Client: The target is a tail assembly chaperone from Caudoviricetes: MTEYAPMLPGFEAPKTGMSKLEQRCSQHLVMLQDLGLLKDQDQVMAQLVMDLAHAVALSAAAGKAAGTALAVKPLMEALDKLPKPATEDAFAKMMQEAGLVG

The starting nanobody, numbered sequentially, is: EVQLVESGGGLVQPGGSLRLSCAASGSTDNINRMAWYRQAPGKGRELVAGITRSGKTKYADSVKGRFTISRDNAKNTLYLQMNSLRPEDTAVYYCAFIQVRFGYPGSIEYWGQGTLVTVSS

Folding the sequences together gives this model.
Amino acid sequence: MTEYAPMLPGFEAPKTGMSKLEQRCSQHLVMLQDLGLLKDQDQVMAQLVMDLAHAVALSAAAGKAAGTALAVKPLMEALDKLPKPATEDAFAKMMQEAGLVG
Amino acid sequence: EVQLVESGGGLVQPGGSLRLSCAASGSTDNINRMAWYRQAPGKGRELVAGITRSGKTKYADSVKGRFTISRDNAKNTLYLQMNSLRPEDTAVYYCAFIQVRFGYPGSIEYWGQGTLVTVSS
Repeated sequence: MTEYAPMLPGFEAPKTGMSKLEQRCSQHLVMLQDLGLLKDQDQVMAQLVMDLAHAVALSAAAGKAAGTALAVKPLMEALDKLPKPATEDAFAKMMQEAGLVG
Repeated sequence: EVQLVESGGGLVQPGGSLRLSCAASGSTDNINRMAWYRQAPGKGRELVAGITRSGKTKYADSVKGRFTISRDNAKNTLYLQMNSLRPEDTAVYYCAFIQVRFGYPGSIEYWGQGTLVTVSS
């Protein structure tokens, strides 16, 4: 049998190299940058956000729900330390669409 | 995946106006840059106008004061209002929806097929 088998959802290689959570975090950071809110002193925390989102994605892709859950709180804390834009609705929507909250 | 369809091109006399539209289908949630480029015969593609998701705009010097980029988030549509058209504006106009990823080099770009604008007597 040499025919390609369809990949199951959640096990496919990402087309962009990024999970949905990573994409939302990236979009958030780009928005802060575009608004002029992301200063030089924020760059380390911004990178931490991306690294944590990546770690969540790797744990989720491996099917490690407990490891995934452990990484979410540090990610949320890192996001909270960034400058705040006009509304928290974008953050809550990002978390909902990424499947991190019910 | 984002698919883009440009419209609004055509033949117009110098000094005339055209409004280009770029309708996007698919999810644009990750798009944070949108732009119009143009390519005249025998020349490279050049940026005409760009707009960020936050609304900041940028224009090529050759079109400042004559062209206006805008978007309608509800309709997922990008516009280019072109006034005071000149023969030099003759080109195929392309829209691009772009995802810049924080901390990553490069971008993910989606392009339309282009719409021809001819400015001639």

Consultant: All structures and binding outcomes here are computed, not measured.

Client: Is Arg53Thr/Gln99His harmful or helpful to the complex?

Consultant: Harmful, by prediction. Arg53 in CDR2 only grazes the target's Gln27, and Gln99 in CDR3 its Gln23. Neither replacement holds a steady contact. Such faint contacts hardly explain the decline, and the starting design remains the incumbent.

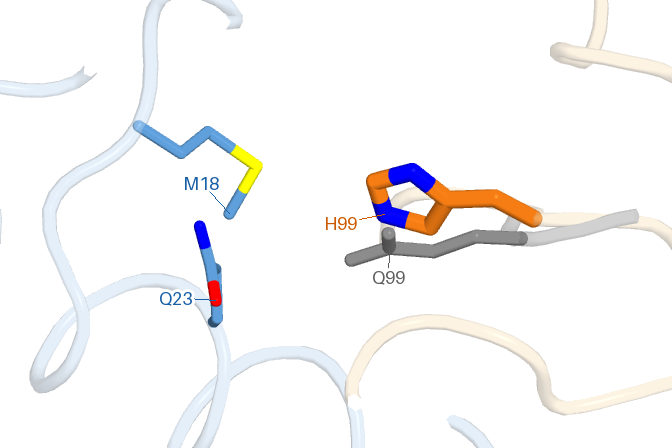
Gln99His near the target's Met18 and Gln23, with the old side chain gray, the new one orange and target residues blue. Only one of the repeated predictions is pictured each time, with dashes for its possible hydrogen bonds; a bond that most other predictions lack is treated as absent in the text.

Client: Up, down or flat: binding after Asp29Ser/Ser54Arg?

Consultant: Down, as modelled. Asp29 in CDR1 forms a salt bridge with the target's Arg24 and a backbone hydrogen bond to its Gln27, while Ser54 in CDR2 brushes its Asp34 and Leu35. The variant cannot be placed reliably. Serine lacks the charge for that bridge, but the bulky arginine could also be responsible.

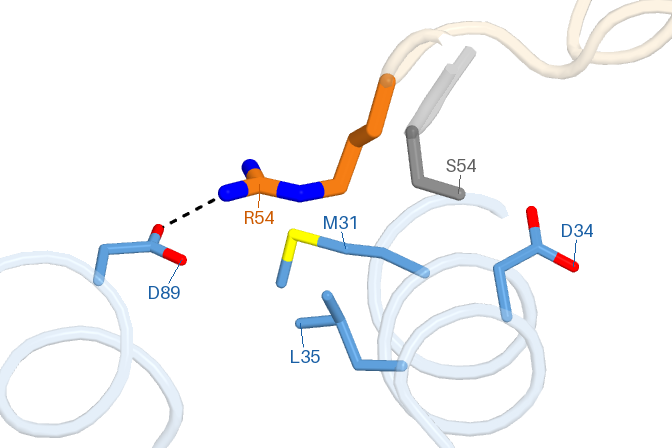
Ser54Arg with the target's Met31, Asp34 and Leu35.

Client: How does Asp29Asn/Ser54Asp affect the thermodynamic favourability of binding?

Consultant: It is predicted to go down. Asn29 keeps the backbone hydrogen bond but loses the salt bridge. Asp54 rests on the target's Leu35, yet brings a negative charge close to its Asp34. Lost attraction and added repulsion may both contribute.

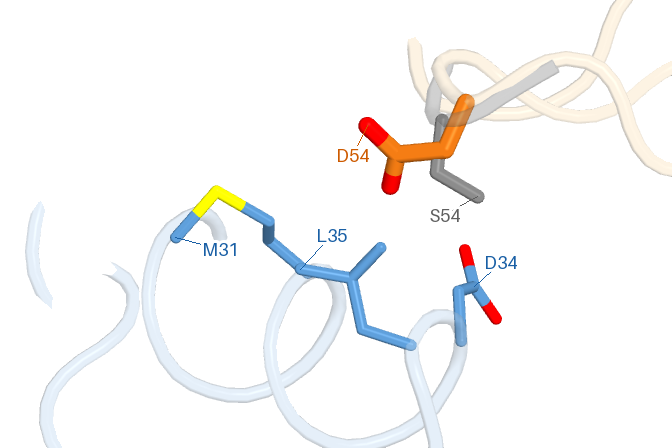
Ser54Asp beside the target's Met31, Asp34 and Leu35.

Client: Does Asn30Leu improve binding?

Consultant: No; predicted binding is neither better nor worse. In CDR1, Asn30 lies against the target's Gln23 and hydrogen-bonds to it. Leucine keeps only the packing, while the binder's Lys56 gains contact with the target's Asp34 and Leu35. The hydrogen bond seems dispensable, but the incumbent stays.

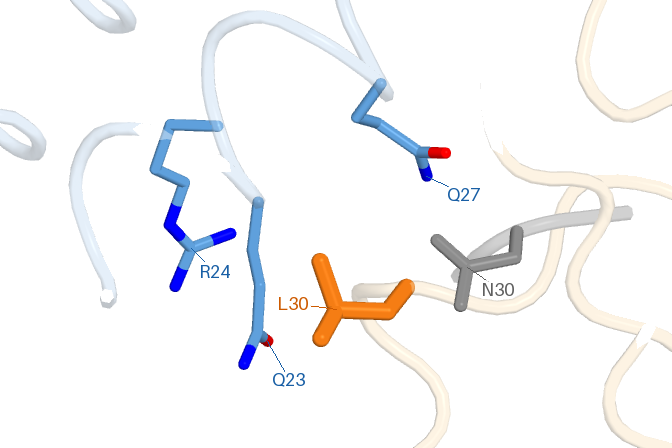
Asn30Leu with the target's Gln23, Arg24 and Gln27.

Client: Does Ile31Asn/Arg33Asn harm or help the complex?

Consultant: It is predicted to harm it badly, and no dependable pose emerges. In the incumbent's CDR1, the Ile31 backbone hydrogen-bonds to the target's Gln27, and Arg33 pairs with its Asp34. Asparagine cannot supply that ion pair, and replacing isoleucine might unsettle the loop. The two effects cannot be separated.

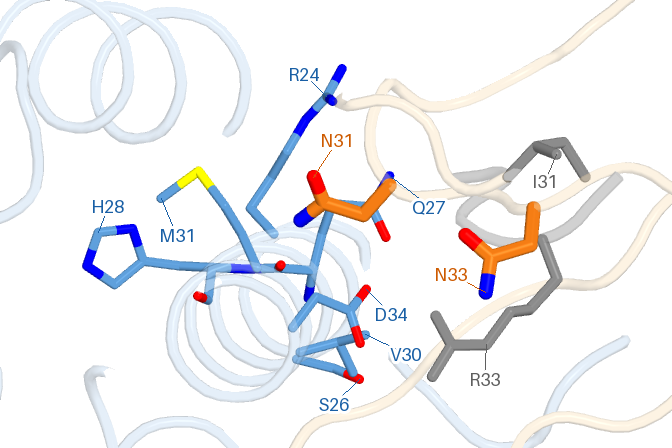
Ile31Asn/Arg33Asn laid onto the earlier pose, near the target's Gln27, Val30 and Asp34.

Client: Is binding up, down or flat with Asn32Ser?

Consultant: Sharply down in the prediction, with no trustworthy placement. Asn32 in CDR1 hydrogen-bonds to the target's Gln27 and fits against both Gln27 and Val30. Since this substitution comes alone, the loss belongs to this position. Serine is probably too short to do both jobs.

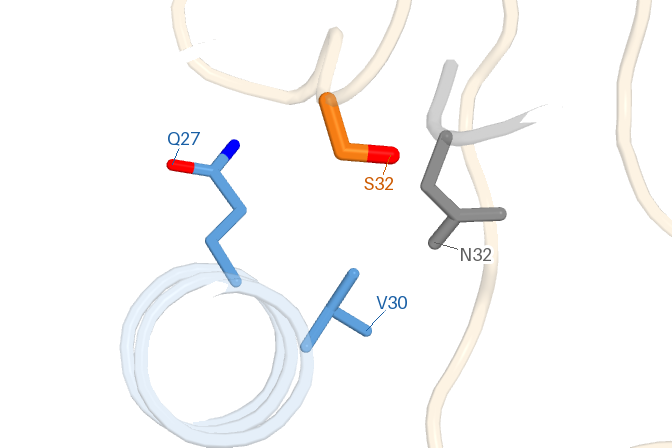
Asn32Ser beside the target's Gln27 and Val30.

Client: What does Asp29Glu do to the favourability of binding?

Consultant: It is essentially unaffected, as computed. Glutamate keeps both the salt bridge to the target's Arg24 and the backbone bond to its Gln27. Either acid's length apparently serves, and the incumbent keeps aspartate.

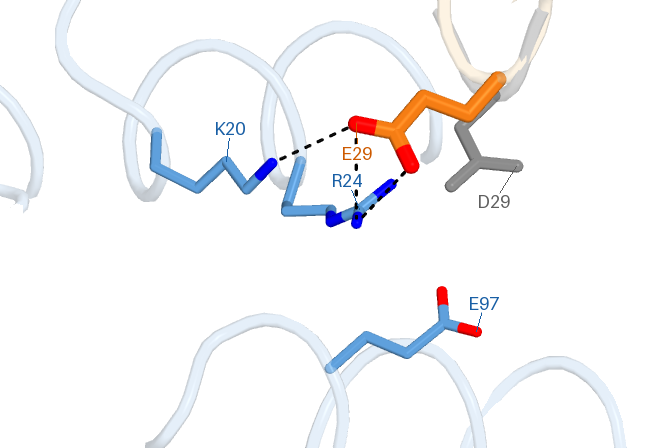
Asp29Glu near the target's Lys20 and Arg24.

Client: Does the Ser54Val variant represent an improvement?

Consultant: Yes, a predicted improvement. Where serine only skims the target's Asp34 and Leu35, valine nestles against both. A compact nonpolar group plausibly covers the leucine without placing a charge beside the aspartate. This variant becomes the incumbent.

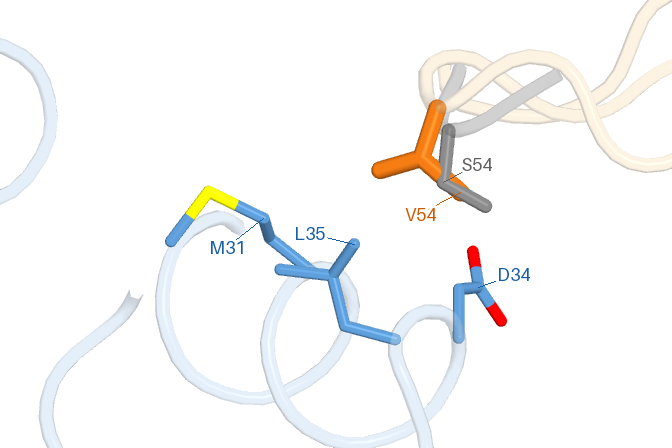
Ser54Val with the target's Met31, Asp34 and Leu35.

Client: Is Arg101Phe/Tyr104Arg harmful or helpful?

Consultant: Helpful, in the model. Both positions are in CDR3. Arg101 leans on the target's Met18, whereas phenylalanine covers Thr16 as well. Arg104 settles against Met18, where tyrosine had only glancing contact with it and Glu22. The binder's Val100 also gains packing on the target's Val30. Fuller nonpolar contact is a likely reason, though neither substitution can be credited alone. Both carry forward.

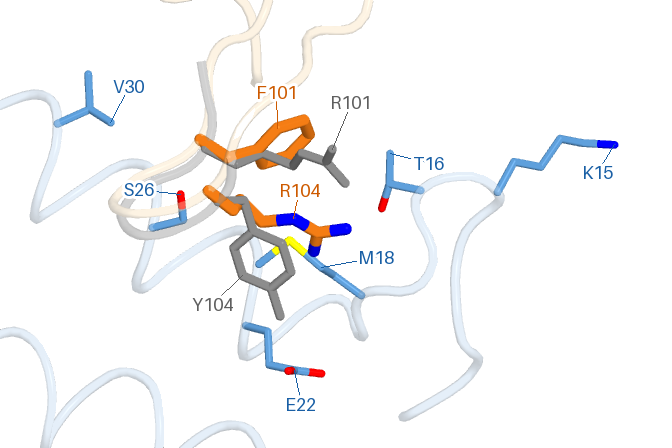
Arg101Phe/Tyr104Arg near the target's Thr16, Met18 and Glu22.

Client: Up, down or flat after Val54Glu/Phe101Tyr?

Consultant: Predicted binding is down. Glu54 touches the target's Met31 and Leu35 but, like the earlier aspartate, puts a negative charge near its Asp34. Tyr101 retains the target's Met18 and loses Thr16. Either repulsion or reduced packing could account for it.

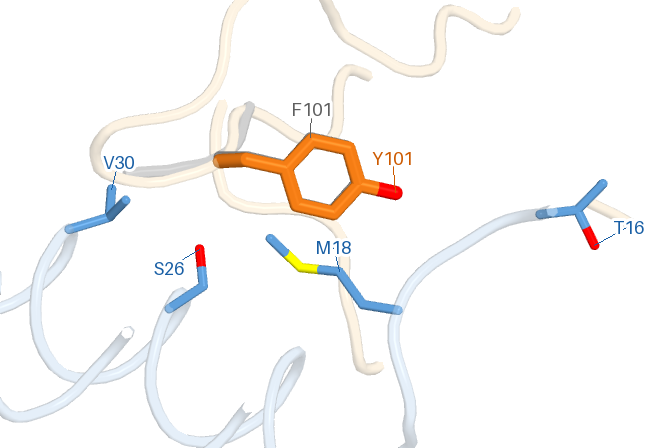
Phe101Tyr with the target's Thr16 and Met18.

Client: How is favourability affected by Val54Ile/Ile108Gly?

Consultant: It goes down, by prediction. Ile54 keeps valine's contacts and also reaches the target's Met95. In CDR3, Ile108 lies against the target's Thr16, and glycine gives up that contact while probably loosening the loop. That may outweigh any gain at 54, although isoleucine is not tested alone.

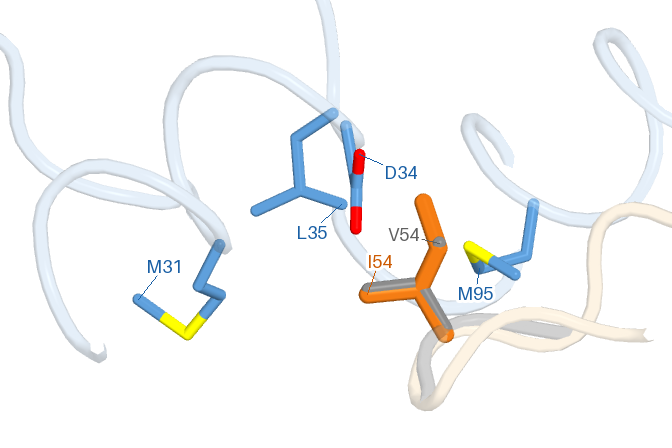
Val54Ile with the target's Asp34, Leu35 and Met95, the old binder laid onto the new pose.

Client: Is Asn30Leu/Phe102Tyr an improvement?

Consultant: Yes, the model favours it. Phe102 in CDR3 makes a backbone hydrogen bond to the target's Ser26 and sits against its Leu29, Leu38 and Ala46. Tyrosine keeps all this, adds packing on Gln33 and Met50, and hydrogen-bonds to Gln43. Its hydroxyl seems to suit a greasy site with a polar edge.

Leu30 rests on the target's Gln23 and Arg24, where the incumbent's asparagine hardly touches Gln23 and Gln27. The binder's Glu1 gains a salt bridge to the target's Lys15, and Asp29 recovers its bridge to Arg24, which had lapsed. Leucine's earlier neutrality points toward tyrosine, but that was in a different background. Both join the incumbent.

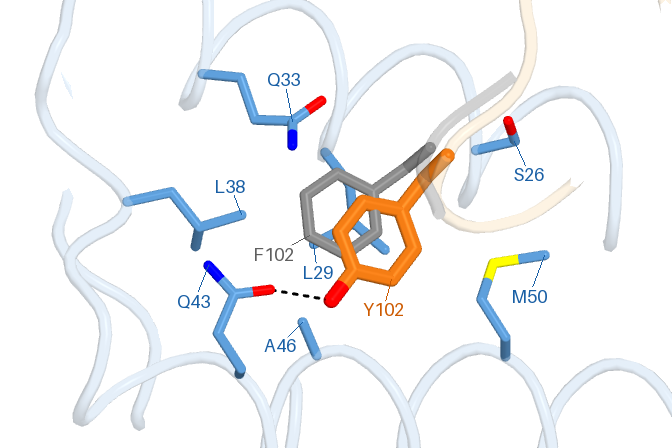
Phe102Tyr among the target's Leu29, Gln33, Leu38, Gln43, Ala46 and Met50, the old binder laid onto the new pose.

Client: Does Asp29His/Phe101Leu help or harm?

Consultant: It is expected to harm. His29 still touches the target's Arg24 and keeps the backbone bond, but the salt bridge is gone. Leu101 holds the target's Met18 without Thr16. The binder shifts: Tyr102 gains packing on the target's Ser26, while Leu30 and Val100 lose theirs on Arg24 and Val30. The missing charge and the missing ring may both matter.

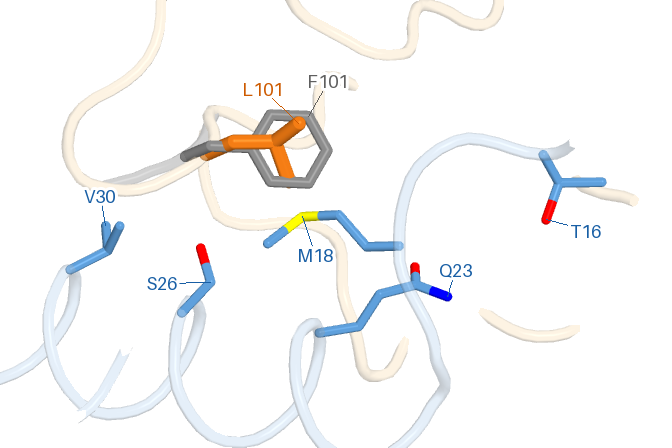
Phe101Leu near the target's Thr16, Met18 and Val30.

Client: Where does binding go with Asn32His/Arg53His: up, down or flat?

Consultant: Far down, as modelled. His32 still lies against the target's Gln27 and Val30 but loses the hydrogen bond. His53 trades a faint touch on Gln27 for packing on the target's Met31. Together with the serine result, this suggests position 32 needs asparagine's particular geometry, though His53 may share the blame.

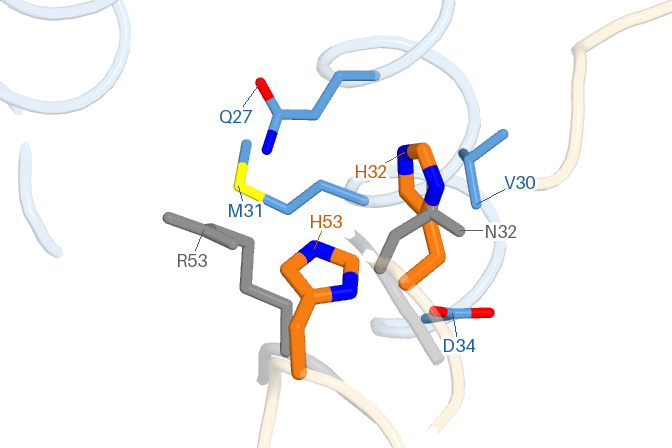
Asn32His/Arg53His with the target's Gln27, Val30 and Met31.

Client: How does the favourability of binding respond to Arg33Glu/Phe101Trp?

Consultant: It falls steeply in the prediction. Glu33 has no lasting contact, and reverses the charge that paired with the target's Asp34. Trp101 keeps the target's Met18 but exchanges Thr16 for Gln23, and the binder's Glu1 loses its bridge to Lys15. Charge reversal is the likelier cause, though it is not isolated.

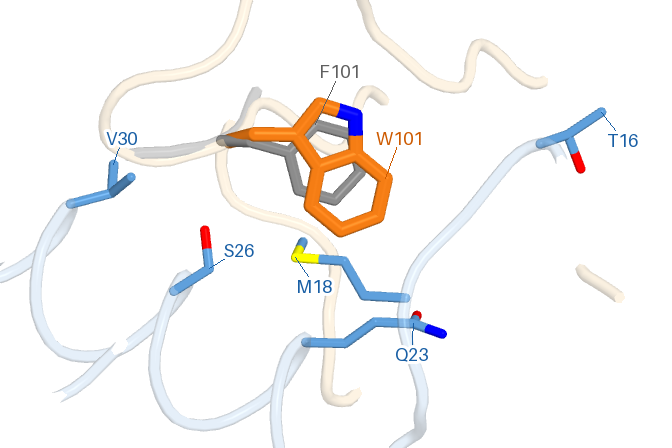
Phe101Trp beside the target's Thr16, Met18 and Gln23.

Client: Does Val100Gly/Tyr102His improve binding?

Consultant: No, it is a large predicted regression, and the placement becomes uncertain. Glycine removes the side chain that met the target's Val30. Histidine is smaller and more polar than tyrosine, so it probably fills the site around the target's Leu29 and Leu38 poorly. Either could dislodge CDR3.

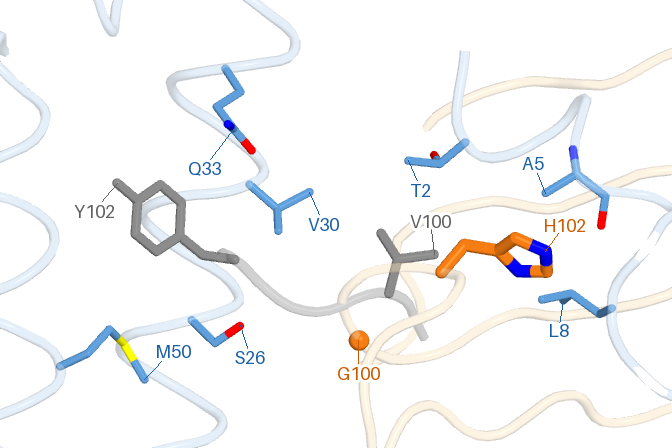
Val100Gly/Tyr102His laid onto the earlier pose, near the target's Ser26, Val30, Gln33 and Met50.

Client: Is Leu30Gln/Lys58Glu harmful or helpful?

Consultant: Harmful, as computed. Leucine's packing on the target's Gln23 and Arg24 gives way to glutamine's light touch on Arg24 and Gln27, and the neighbouring Asp29 loses its salt bridge. Position 58 in CDR2 has no steady contact with either side chain. The contacts implicate position 30, but a longer-range charge effect remains possible.

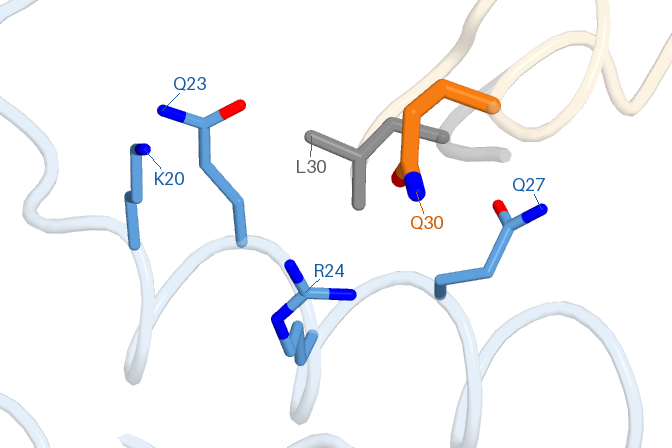
Leu30Gln with the target's Gln23, Arg24 and Gln27.

Client: Which design comes out best?

Consultant: The incumbent, carrying Asn30Leu/Ser54Val/Arg101Phe/Phe102Tyr/Tyr104Arg. It is predicted to bind far better than the start, with moderate confidence in the modelled interface. Its sequence is: EVQLVESGGGLVQPGGSLRLSCAASGSTDLINRMAWYRQAPGKGRELVAGITRVGKTKYADSVKGRFTISRDNAKNTLYLQMNSLRPEDTAVYYCAFIQVFYGRPGSIEYWGQGTLVTVSS

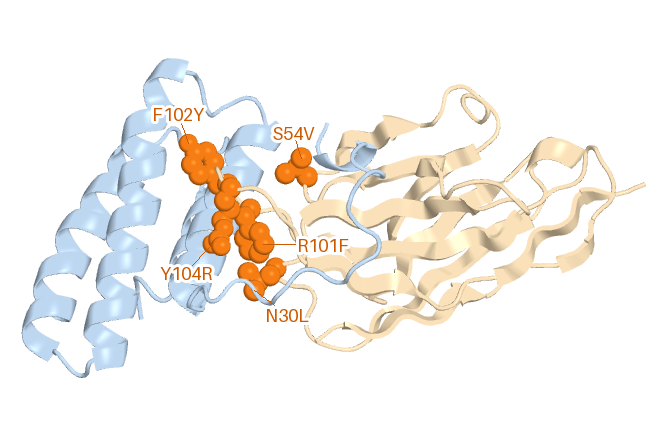
The whole final complex, target pale blue and binder pale orange, with side chains that differ from the start as orange spheres.

Client: What does this target want from a binder?

Consultant: The predictions favour polar anchors in CDR1 along the target's helix: an acid at 29 for Arg24, asparagine at 32 for Gln27, and arginine at 33 for Asp34. Around them they favour close packing, with leucine at 30 against the target's Gln23 and Arg24, and valine at 54 against its Asp34 and Leu35.

In CDR3, they favour tyrosine at 102, filling the target's Leu29, Leu38 and Ala46 site and bonding to Gln43. Val100 covers the target's Val30, while Phe101, Arg104 and Ile108 cover its Thr16 and Met18 loop.

They argue against removing the charges at 29 or 33, replacing Asn32, putting an acid at 54, or trading packed CDR3 side chains for glycine. Most of those warnings come from paired substitutions; only the sensitivity of Asn32 is shown on its own.